# Mutating a minibinder against a MaoC family dehydratase

The target is a MaoC family dehydratase from Hyphomicrobiales.

Target sequence: MEMPNGAALPRELVAVSLVAGPHEVARYAELTADFNPIHLDPAFAAGTTFGRPIIHGTLGLNLVIEAIERTFGGLPDDVSVEVRFVKPVPVGSAIRAGGYLRSLEAGTYEIYVETASGERAVEGTCTIGRAPEHRNKGANAT

Starting binder sequence: MKLGEGLELKPNSPANAKIKFRTNKMEFSKEMKESIEYFAKNLKGFKAKIEEKEDEVIVEIELAGIGILKLKPL

Computed backbone of the complex, before any changes:
Amino acid sequence: MEMPNGAALPRELVAVSLVAGPHEVARYAELTADFNPIHLDPAFAAGTTFGRPIIHGTLGLNLVIEAIERTFGGLPDDVSVEVRFVKPVPVGSAIRAGGYLRSLEAGTYEIYVETASGERAVEGTCTIGRAPEHRNKGANAT
Amino acid sequence: MKLGEGLELKPNSPANAKIKFRTNKMEFSKEMKESIEYFAKNLKGFKAKIEEKEDEVIVEIELAGIGILKLKPL
Repeated sequence: MEMPNGAALPRELVAVSLVAGPHEVARYAELTADFNPIHLDPAFAAGTTFGRPIIHGTLGLNLVIEAIERTFGGLPDDVSVEVRFVKPVPVGSAIRAGGYLRSLEAGTYEIYVETASGERAVEGTCTIGRAPEHRNKGANAT
Repeated sequence: MKLGEGLELKPNSPANAKIKFRTNKMEFSKEMKESIEYFAKNLKGFKAKIEEKEDEVIVEIELAGIGILKLKPL
């Protein structure tokens, strides 16, 4: 696999960071129409097992998508992203989306969102381009 | 007002993408499900499949020429 311009696939995705404070979360809620009070209402969240507001899992996914776009100069054609939301993140947390090349031949990255302490909140893979069998037409590895 | 480093809501982008995510049932809210179903009904080029299993929920989204998860430019 290679970049659209023929350059080698980067070993790491461009990292993207966000401090996901109450303002950022409220703005995200407005843009997505996801007003679940677990993200927005401290009194409601205090009654949950989380004890405090948590960010939307999809906000973390959105940050991963931004990292992919920055890395490749736009969202690649036929991109496939698969993730799990493995740990809730309190509102107010600094988070960082990134990834590293897992398979140059397959064009596959391991991707993540992590907190400042290094704990992973989102884990998954991103595959750029077609399945490996299609690359039999002489796809270049680097 | 600035939305964190590098996070911008942008207009739909012409791209074909498949996004699949897994979450546990306790974290898959009614609000998240309704939001996904709303976009699937009302946004051309957005298709979604929600599969609820015993202990997890799998969501698969196909985007044809749109990118609704992006934020606008600052």

All structures and binding outcomes here come from computation, not from experimental measurement.

## 1. Lys20Tyr

Binder Lys20, in strand 3, forms backbone hydrogen bonds with target Val81 and Val83 and rests against Glu82. The mutant ranks lower than the starting design, which remains the parent. It cannot be placed reliably on the target, but a flexible, positive lysine plausibly suits the acidic neighbor better than an aromatic ring does.

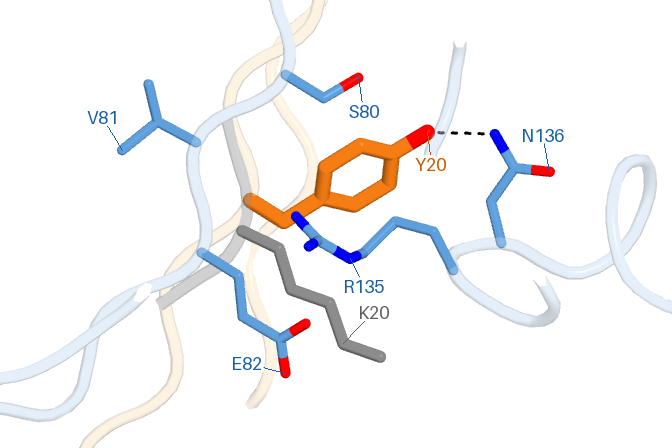
Lys20Tyr near target Ser80, Val81 and Glu82, with the old side chain gray, the new one orange and target residues blue. Each close-up shows one of several predicted models, with close polar atoms joined by dashes; the text counts only contacts that most of the models share.

## 2. Arg22Thr

Further along strand 3, binder Arg22 pairs with the backbone of target Val83 and Phe85 and forms a salt bridge with Glu82. The mutant scores far above the parent and replaces it. Thr22 keeps the pairing and contacts target Arg84, while binder Lys20 takes over the salt bridge. Removing a positive charge beside target Arg84 may help in this particular setting.

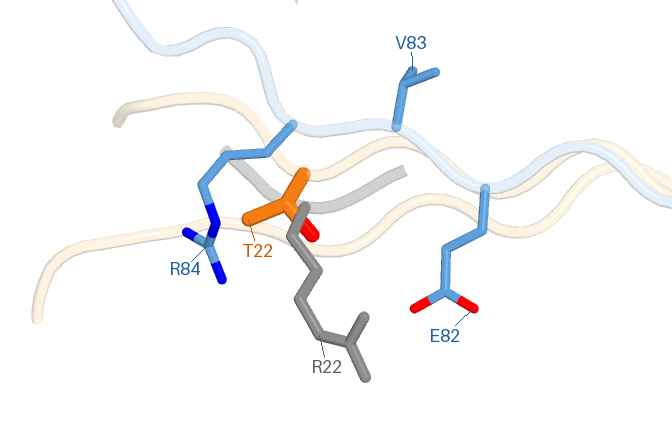
Arg22Thr beside target Glu82, Val83 and Arg84.

## 3. Glu62Lys

Binder Glu62, in strand 5, has no lasting contact with the target. Reversing its charge is predicted to impair binding severely. The lysine makes no stable contact either, yet binder Leu9 loses target Leu31 and binder Ser13 loses target Glu69. The effect is presumably indirect.

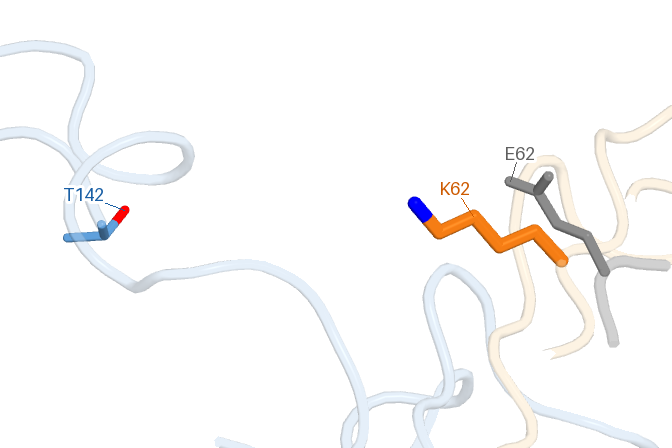
Glu62Lys with target Thr142.

## 4. Ala17Asp + Lys18Leu + Glu56Asp + Leu71Ala

In binder strand 3, Ala17 grazes target Val79, and Lys18 pairs with the backbone of target Val79 and Val81. Binder Glu56, in strand 5, forms a salt bridge with target Arg84. The binder's loop residue Leu71 touches target Tyr28 and bonds through its backbone to target Asn62.

This combination ranks far lower than the parent. No dependable bound structure emerges, and the loss cannot be assigned to any one mutation.

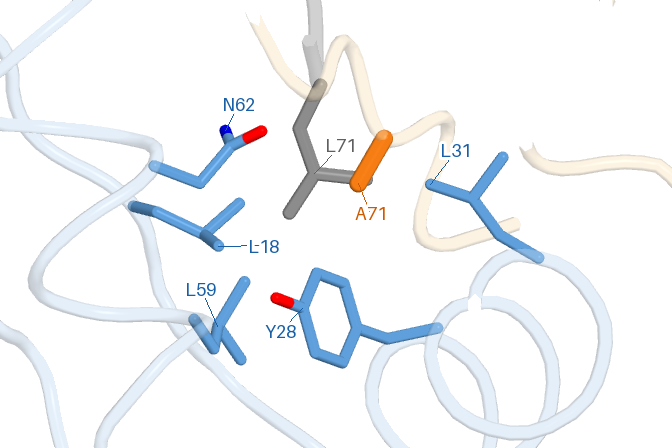
Leu71Ala, laid onto the parent's pose, near target Tyr28, Leu31, Leu59 and Asn62.

## 5. Leu69Lys

Binder Leu69, in strand 6, lies against target Leu31. Predicted binding is essentially unchanged, so the parent stays. The binder shifts, leaving Lys69 just brushing target Glu69. New contacts with target Asn62, Ile65 and Asp77 may offset those lost at Glu24 and Leu31.

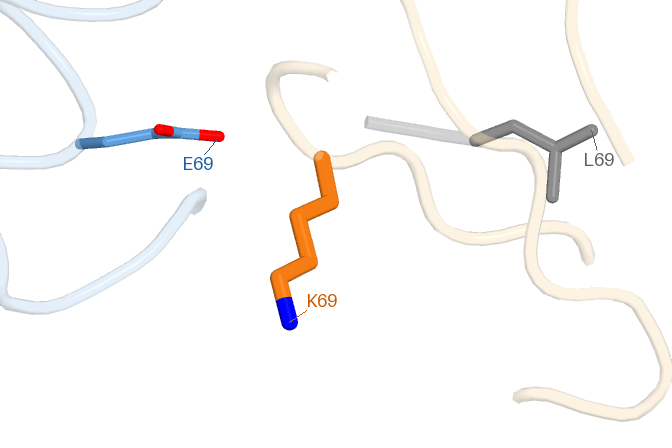
Leu69Lys near target Glu69, with the parent laid onto the new pose.

## 6. Phe39Trp

Phe39, on the binder's helix, leans on target Thr32. With tryptophan here, the design scores far below the parent. The binder moves, and Trp39 finds no consistent partner on the target, suggesting that the larger ring does not fit where phenylalanine sits.

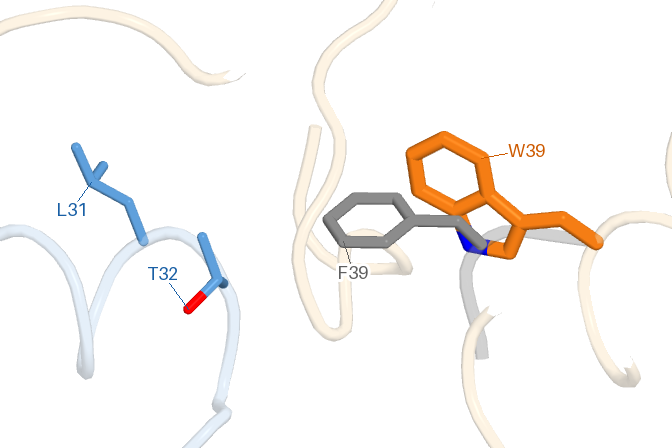
Phe39Trp near target Leu31 and Thr32.

## 7. Glu5His

Glu5, in a binder loop, makes only glancing contact with target Glu24. The mutant is predicted to bind more weakly. His5 pairs with the backbone of target Thr32 and touches Ala33, but binder Leu7, Leu9 and Ser13 all lose contacts. The new attachment apparently fails to repay those losses.

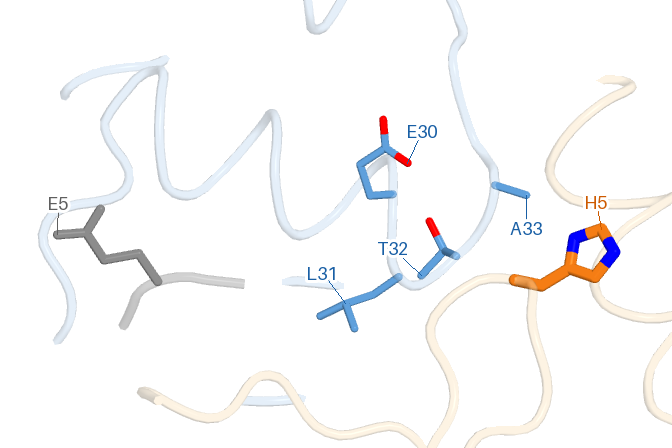
Glu5His near target Leu31, Thr32 and Ala33, with the parent laid onto the new pose.

## 8. Ser13Asp

The backbone of binder loop residue Ser13 hydrogen-bonds to target Glu69. The mutant ranks about level with the parent and is not kept. Asp13 loses that bond and gains no replacement, so the bond probably contributes little.

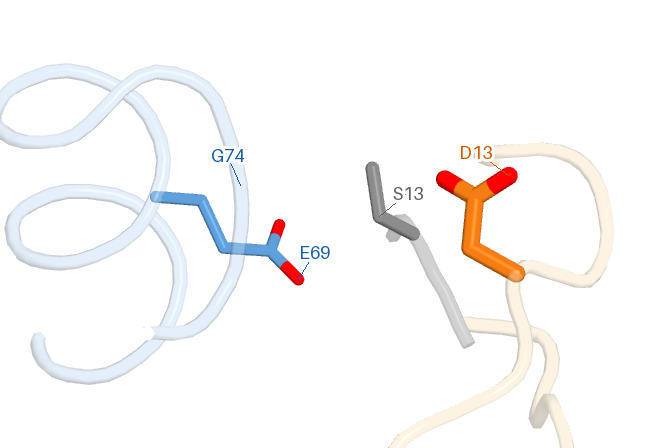
Ser13Asp near target Glu69 and Gly74.

## 9. Gly4Ala

Binder Gly4 sits in a loop, only just reaching target His23. Adding a methyl group is predicted to impair binding. Ala4 has no regular target partner, and binder Leu71 loses target Tyr28, although other contacts appear at target Leu75 and Val79. The loop may need glycine's backbone freedom.

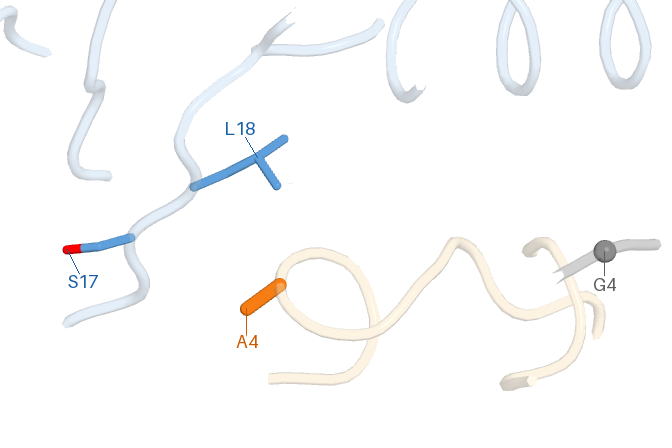
Gly4Ala near target Ser17 and Leu18, with the parent laid onto the new pose.

## 10. Glu5Ile

The parent still has Glu5 in its loop, skimming target Glu24. This mutant ranks higher and becomes the parent. In a shifted pose, Ile5 rests on target Thr58 and its backbone bonds to target Tyr28 and Asn62. Binder Leu7 now reaches target Ile65, while binder Ala15 and Asn16 engage target Asp77.

Since histidine ranks lower here, removing the charge seems insufficient. A branched, nonpolar side chain probably suits the new site.

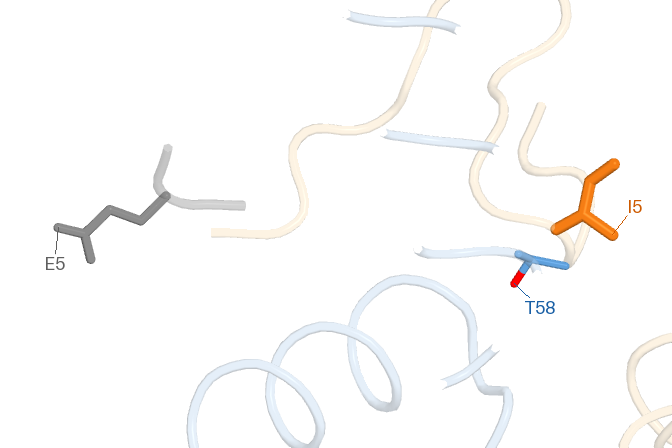
Glu5Ile against target Thr58, with the previous parent laid onto the new pose.

## 11. Ala17His + Lys18Arg + Asn24Pro + Lys70Pro

Along binder strand 3, Ala17 and Asn24 lightly touch target Val79 and Phe50, respectively, while Lys18 pairs with target Val79 and Val81 and contacts Ser80. Binder Lys70, in strand 6, meets target Asn62 and forms a salt bridge with target Glu66.

The mutant is predicted to bind more tightly, and all four mutations carry forward. His17 contacts target Leu75 and Val79 and hydrogen-bonds to the backbone of target Pro76. Arg18 preserves the lysine's contacts, Pro24 meets target Phe85, and Pro70 lies against target Ile65, Glu66 and Glu69. Added nonpolar packing may explain the gain, though no single mutation can take the credit.

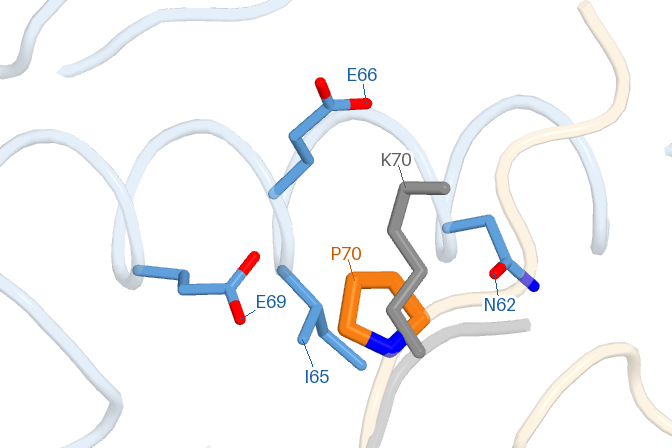
Lys70Pro beside target Asn62, Ile65, Glu66 and Glu69.

## 12. Ala15Asn + Ile68Phe + Pro70Tyr + Pro73Ile

In the binder's loops, Ala15 touches target Asp77, and Pro73 touches target Tyr28 and Leu59. In binder strand 6, Ile68 meets target Ile65 and Leu75, and Pro70 meets target Ile65, Glu66 and Glu69.

The combination scores below the parent. Asn15 hydrogen-bonds to target Asp77 and both aromatics retain their predecessors' partners, but Ile73 loses target Leu59 and binder Gly6 loses its bond to target Asn62. Together, the bulkier residues may fit less closely against the target helix.

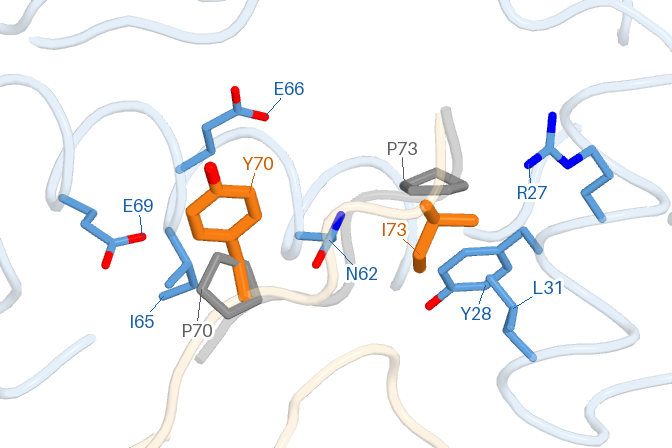
Pro70Tyr + Pro73Ile near target Tyr28, Asn62, Ile65, Glu66 and Glu69.

## 13. Lys2Leu + Glu56Lys + Leu71Phe + Pro73Ala

Binder Lys2, in strand 1, grazes target Leu31, and binder Glu56 forms a salt bridge with target Arg84. In the binder's terminal loop, Leu71 contacts target Leu31 and Asn62, and Pro73 rests on target Tyr28 and Leu59.

Mutant and parent score about the same, and the parent is retained. Leu2 and Lys56 lack persistent contacts, Phe71 keeps the leucine's partners, and the Ala73 backbone bonds to target Arg27. New backbone bonds from binder Gly4 to target Thr32 and Thr58 may compensate for the lost salt bridge and packing.

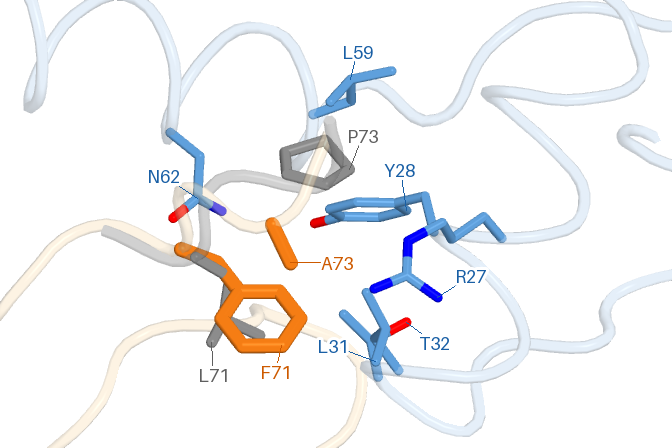
Leu71Phe + Pro73Ala near target Arg27, Tyr28, Leu31, Leu59 and Asn62.

## 14. Thr22Arg

Binder Thr22 pairs with target Val83 and Phe85 and lies beside Arg84. Restoring arginine leaves predicted binding about unchanged, so threonine stays. Arg22 makes the same contacts, without its original salt bridge to target Glu82. Threonine's large advantage in mutant 2 therefore seems to depend on the surrounding sequence and pose.

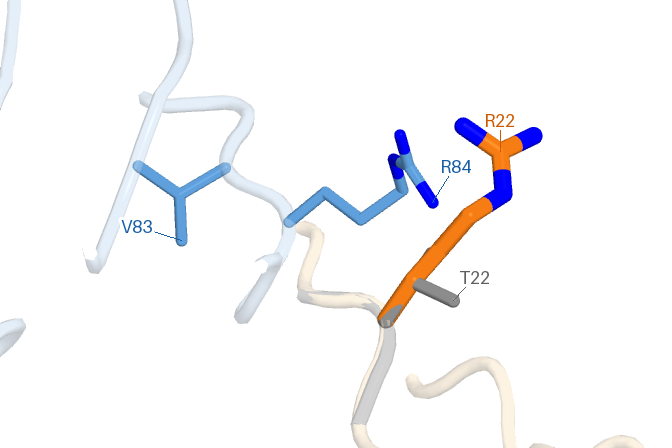
Thr22Arg beside target Val83 and Arg84.

## 15. Leu7Lys

Binder Leu7, in strand 2, sits against target Ile65. The lysine mutant is predicted to bind worse. Lys7 keeps that contact and adds a salt bridge to target Glu69, but binder Ile68 loses target Ile65 and binder Gly6 loses its bond to target Asn62. The charge pair probably cannot make up for disturbing a hydrophobic patch.

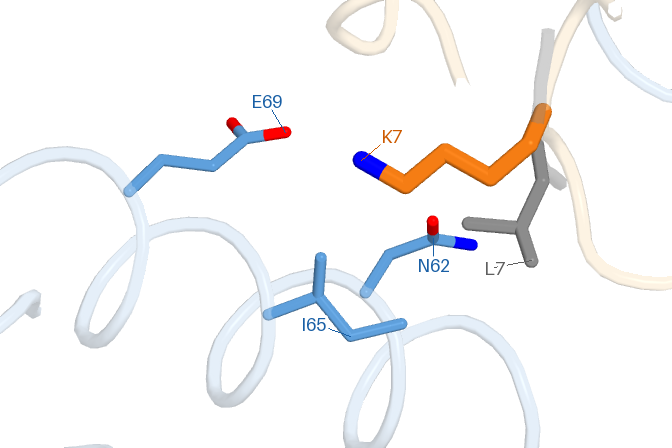
Leu7Lys near target Asn62, Ile65 and Glu69.

## 16. Thr22Trp

Binder Thr22 again starts out bonded to the backbone of target Val83 and Phe85 and touching Arg84. Tryptophan ranks roughly even with it and is not adopted. Trp22 preserves these contacts and adds packing against target Val83. With three very different residues scoring alike in this parent, the backbone likely matters most here.

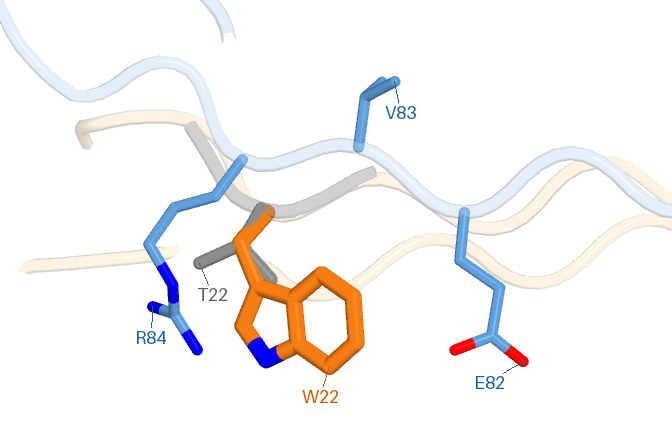
Thr22Trp beside target Glu82, Val83 and Arg84.

## 17. Pro73Val

Near the binder's C terminus, Pro73 contacts target Tyr28 and Leu59. The mutation is predicted to improve binding and is carried forward. Val73 keeps both partners, while binder Ile19 gains contact with target Val81 and binder Lys72 loses packing against target Glu66. The contacts do not clearly explain the gain, though valine may fit the same patch with a less constrained backbone.

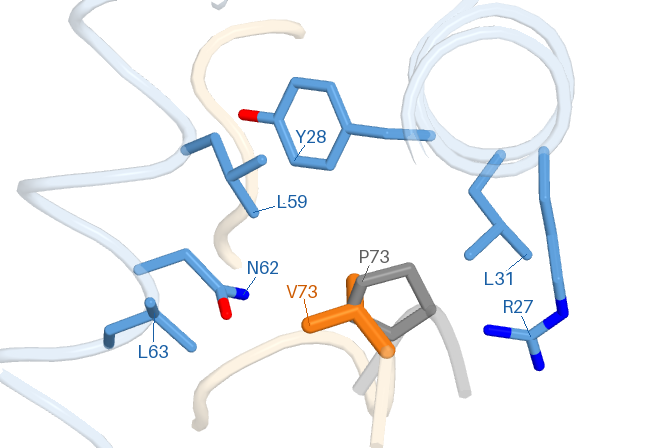
Pro73Val near target Tyr28, Leu31, Leu59 and Leu63.

## 18. Lys2Trp + His17Leu + Ile68Tyr + Pro70Ile

Binder Lys2 now hydrogen-bonds to the backbone of target Leu31, and binder His17 engages target Leu75, Pro76 and Val79. In binder strand 6, Ile68 touches target Ile65 and Leu75, and Pro70 touches target Ile65, Glu66 and Glu69.

The mutant is predicted to bind far more weakly. Trp2 and Leu17 lose their predecessors' hydrogen bonds, Leu17 also gives up target Leu75, Tyr68 loses target Ile65, and Ile70 loses target Glu69. These losses probably add up, but their shares cannot be separated.

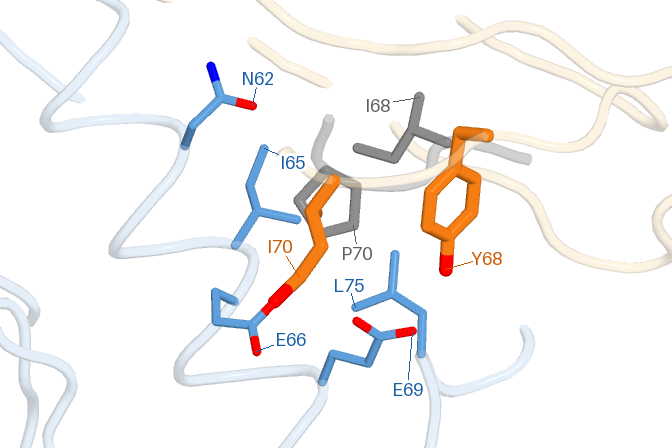
Ile68Tyr + Pro70Ile near target Ile65, Glu66, Glu69 and Leu75.

## The final design and what the target wants

Mutant 17 is the best overall and ranks far higher than the start. It carries Glu5Ile + Ala17His + Lys18Arg + Arg22Thr + Asn24Pro + Lys70Pro + Pro73Val, and its interface is predicted with confidence.

Final binder sequence: MKLGIGLELKPNSPANHRIKFTTPKMEFSKEMKESIEYFAKNLKGFKAKIEEKEDEVIVEIELAGIGILPLKVL

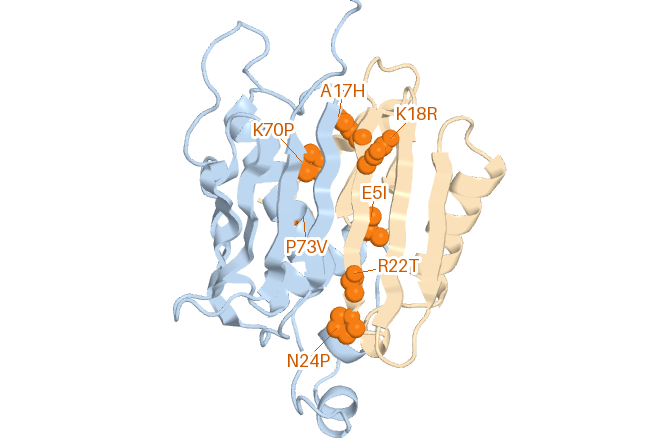
The final complex, with the target pale blue, the binder pale orange and side chains that differ from the start as orange spheres.

The predictions favor a binder strand, residues 16 to 22, whose backbone pairs with the target from Asp77 to Phe85. On that strand, lysine suits position 20, opposite target Glu82. Threonine suits position 22, although later designs tolerate arginine and tryptophan. Binder His17, Arg18, Pro24 and Pro70 are favored as a group.

Against the target's helices, the predictions favor nonpolar side chains of modest size: binder Ile5 at target Thr58, binder Leu7, Ile68 and Pro70 around target Ile65, and binder Val73 at target Tyr28 and Leu59.

They argue against tyrosine at binder position 20, histidine at 5, lysine at 7, tryptophan at 39, and the tested combinations that enlarge both 68 and 70. They also favor keeping binder Gly4 and Glu62, where mutations lower predicted binding even though those residues have little or no direct contact with the target.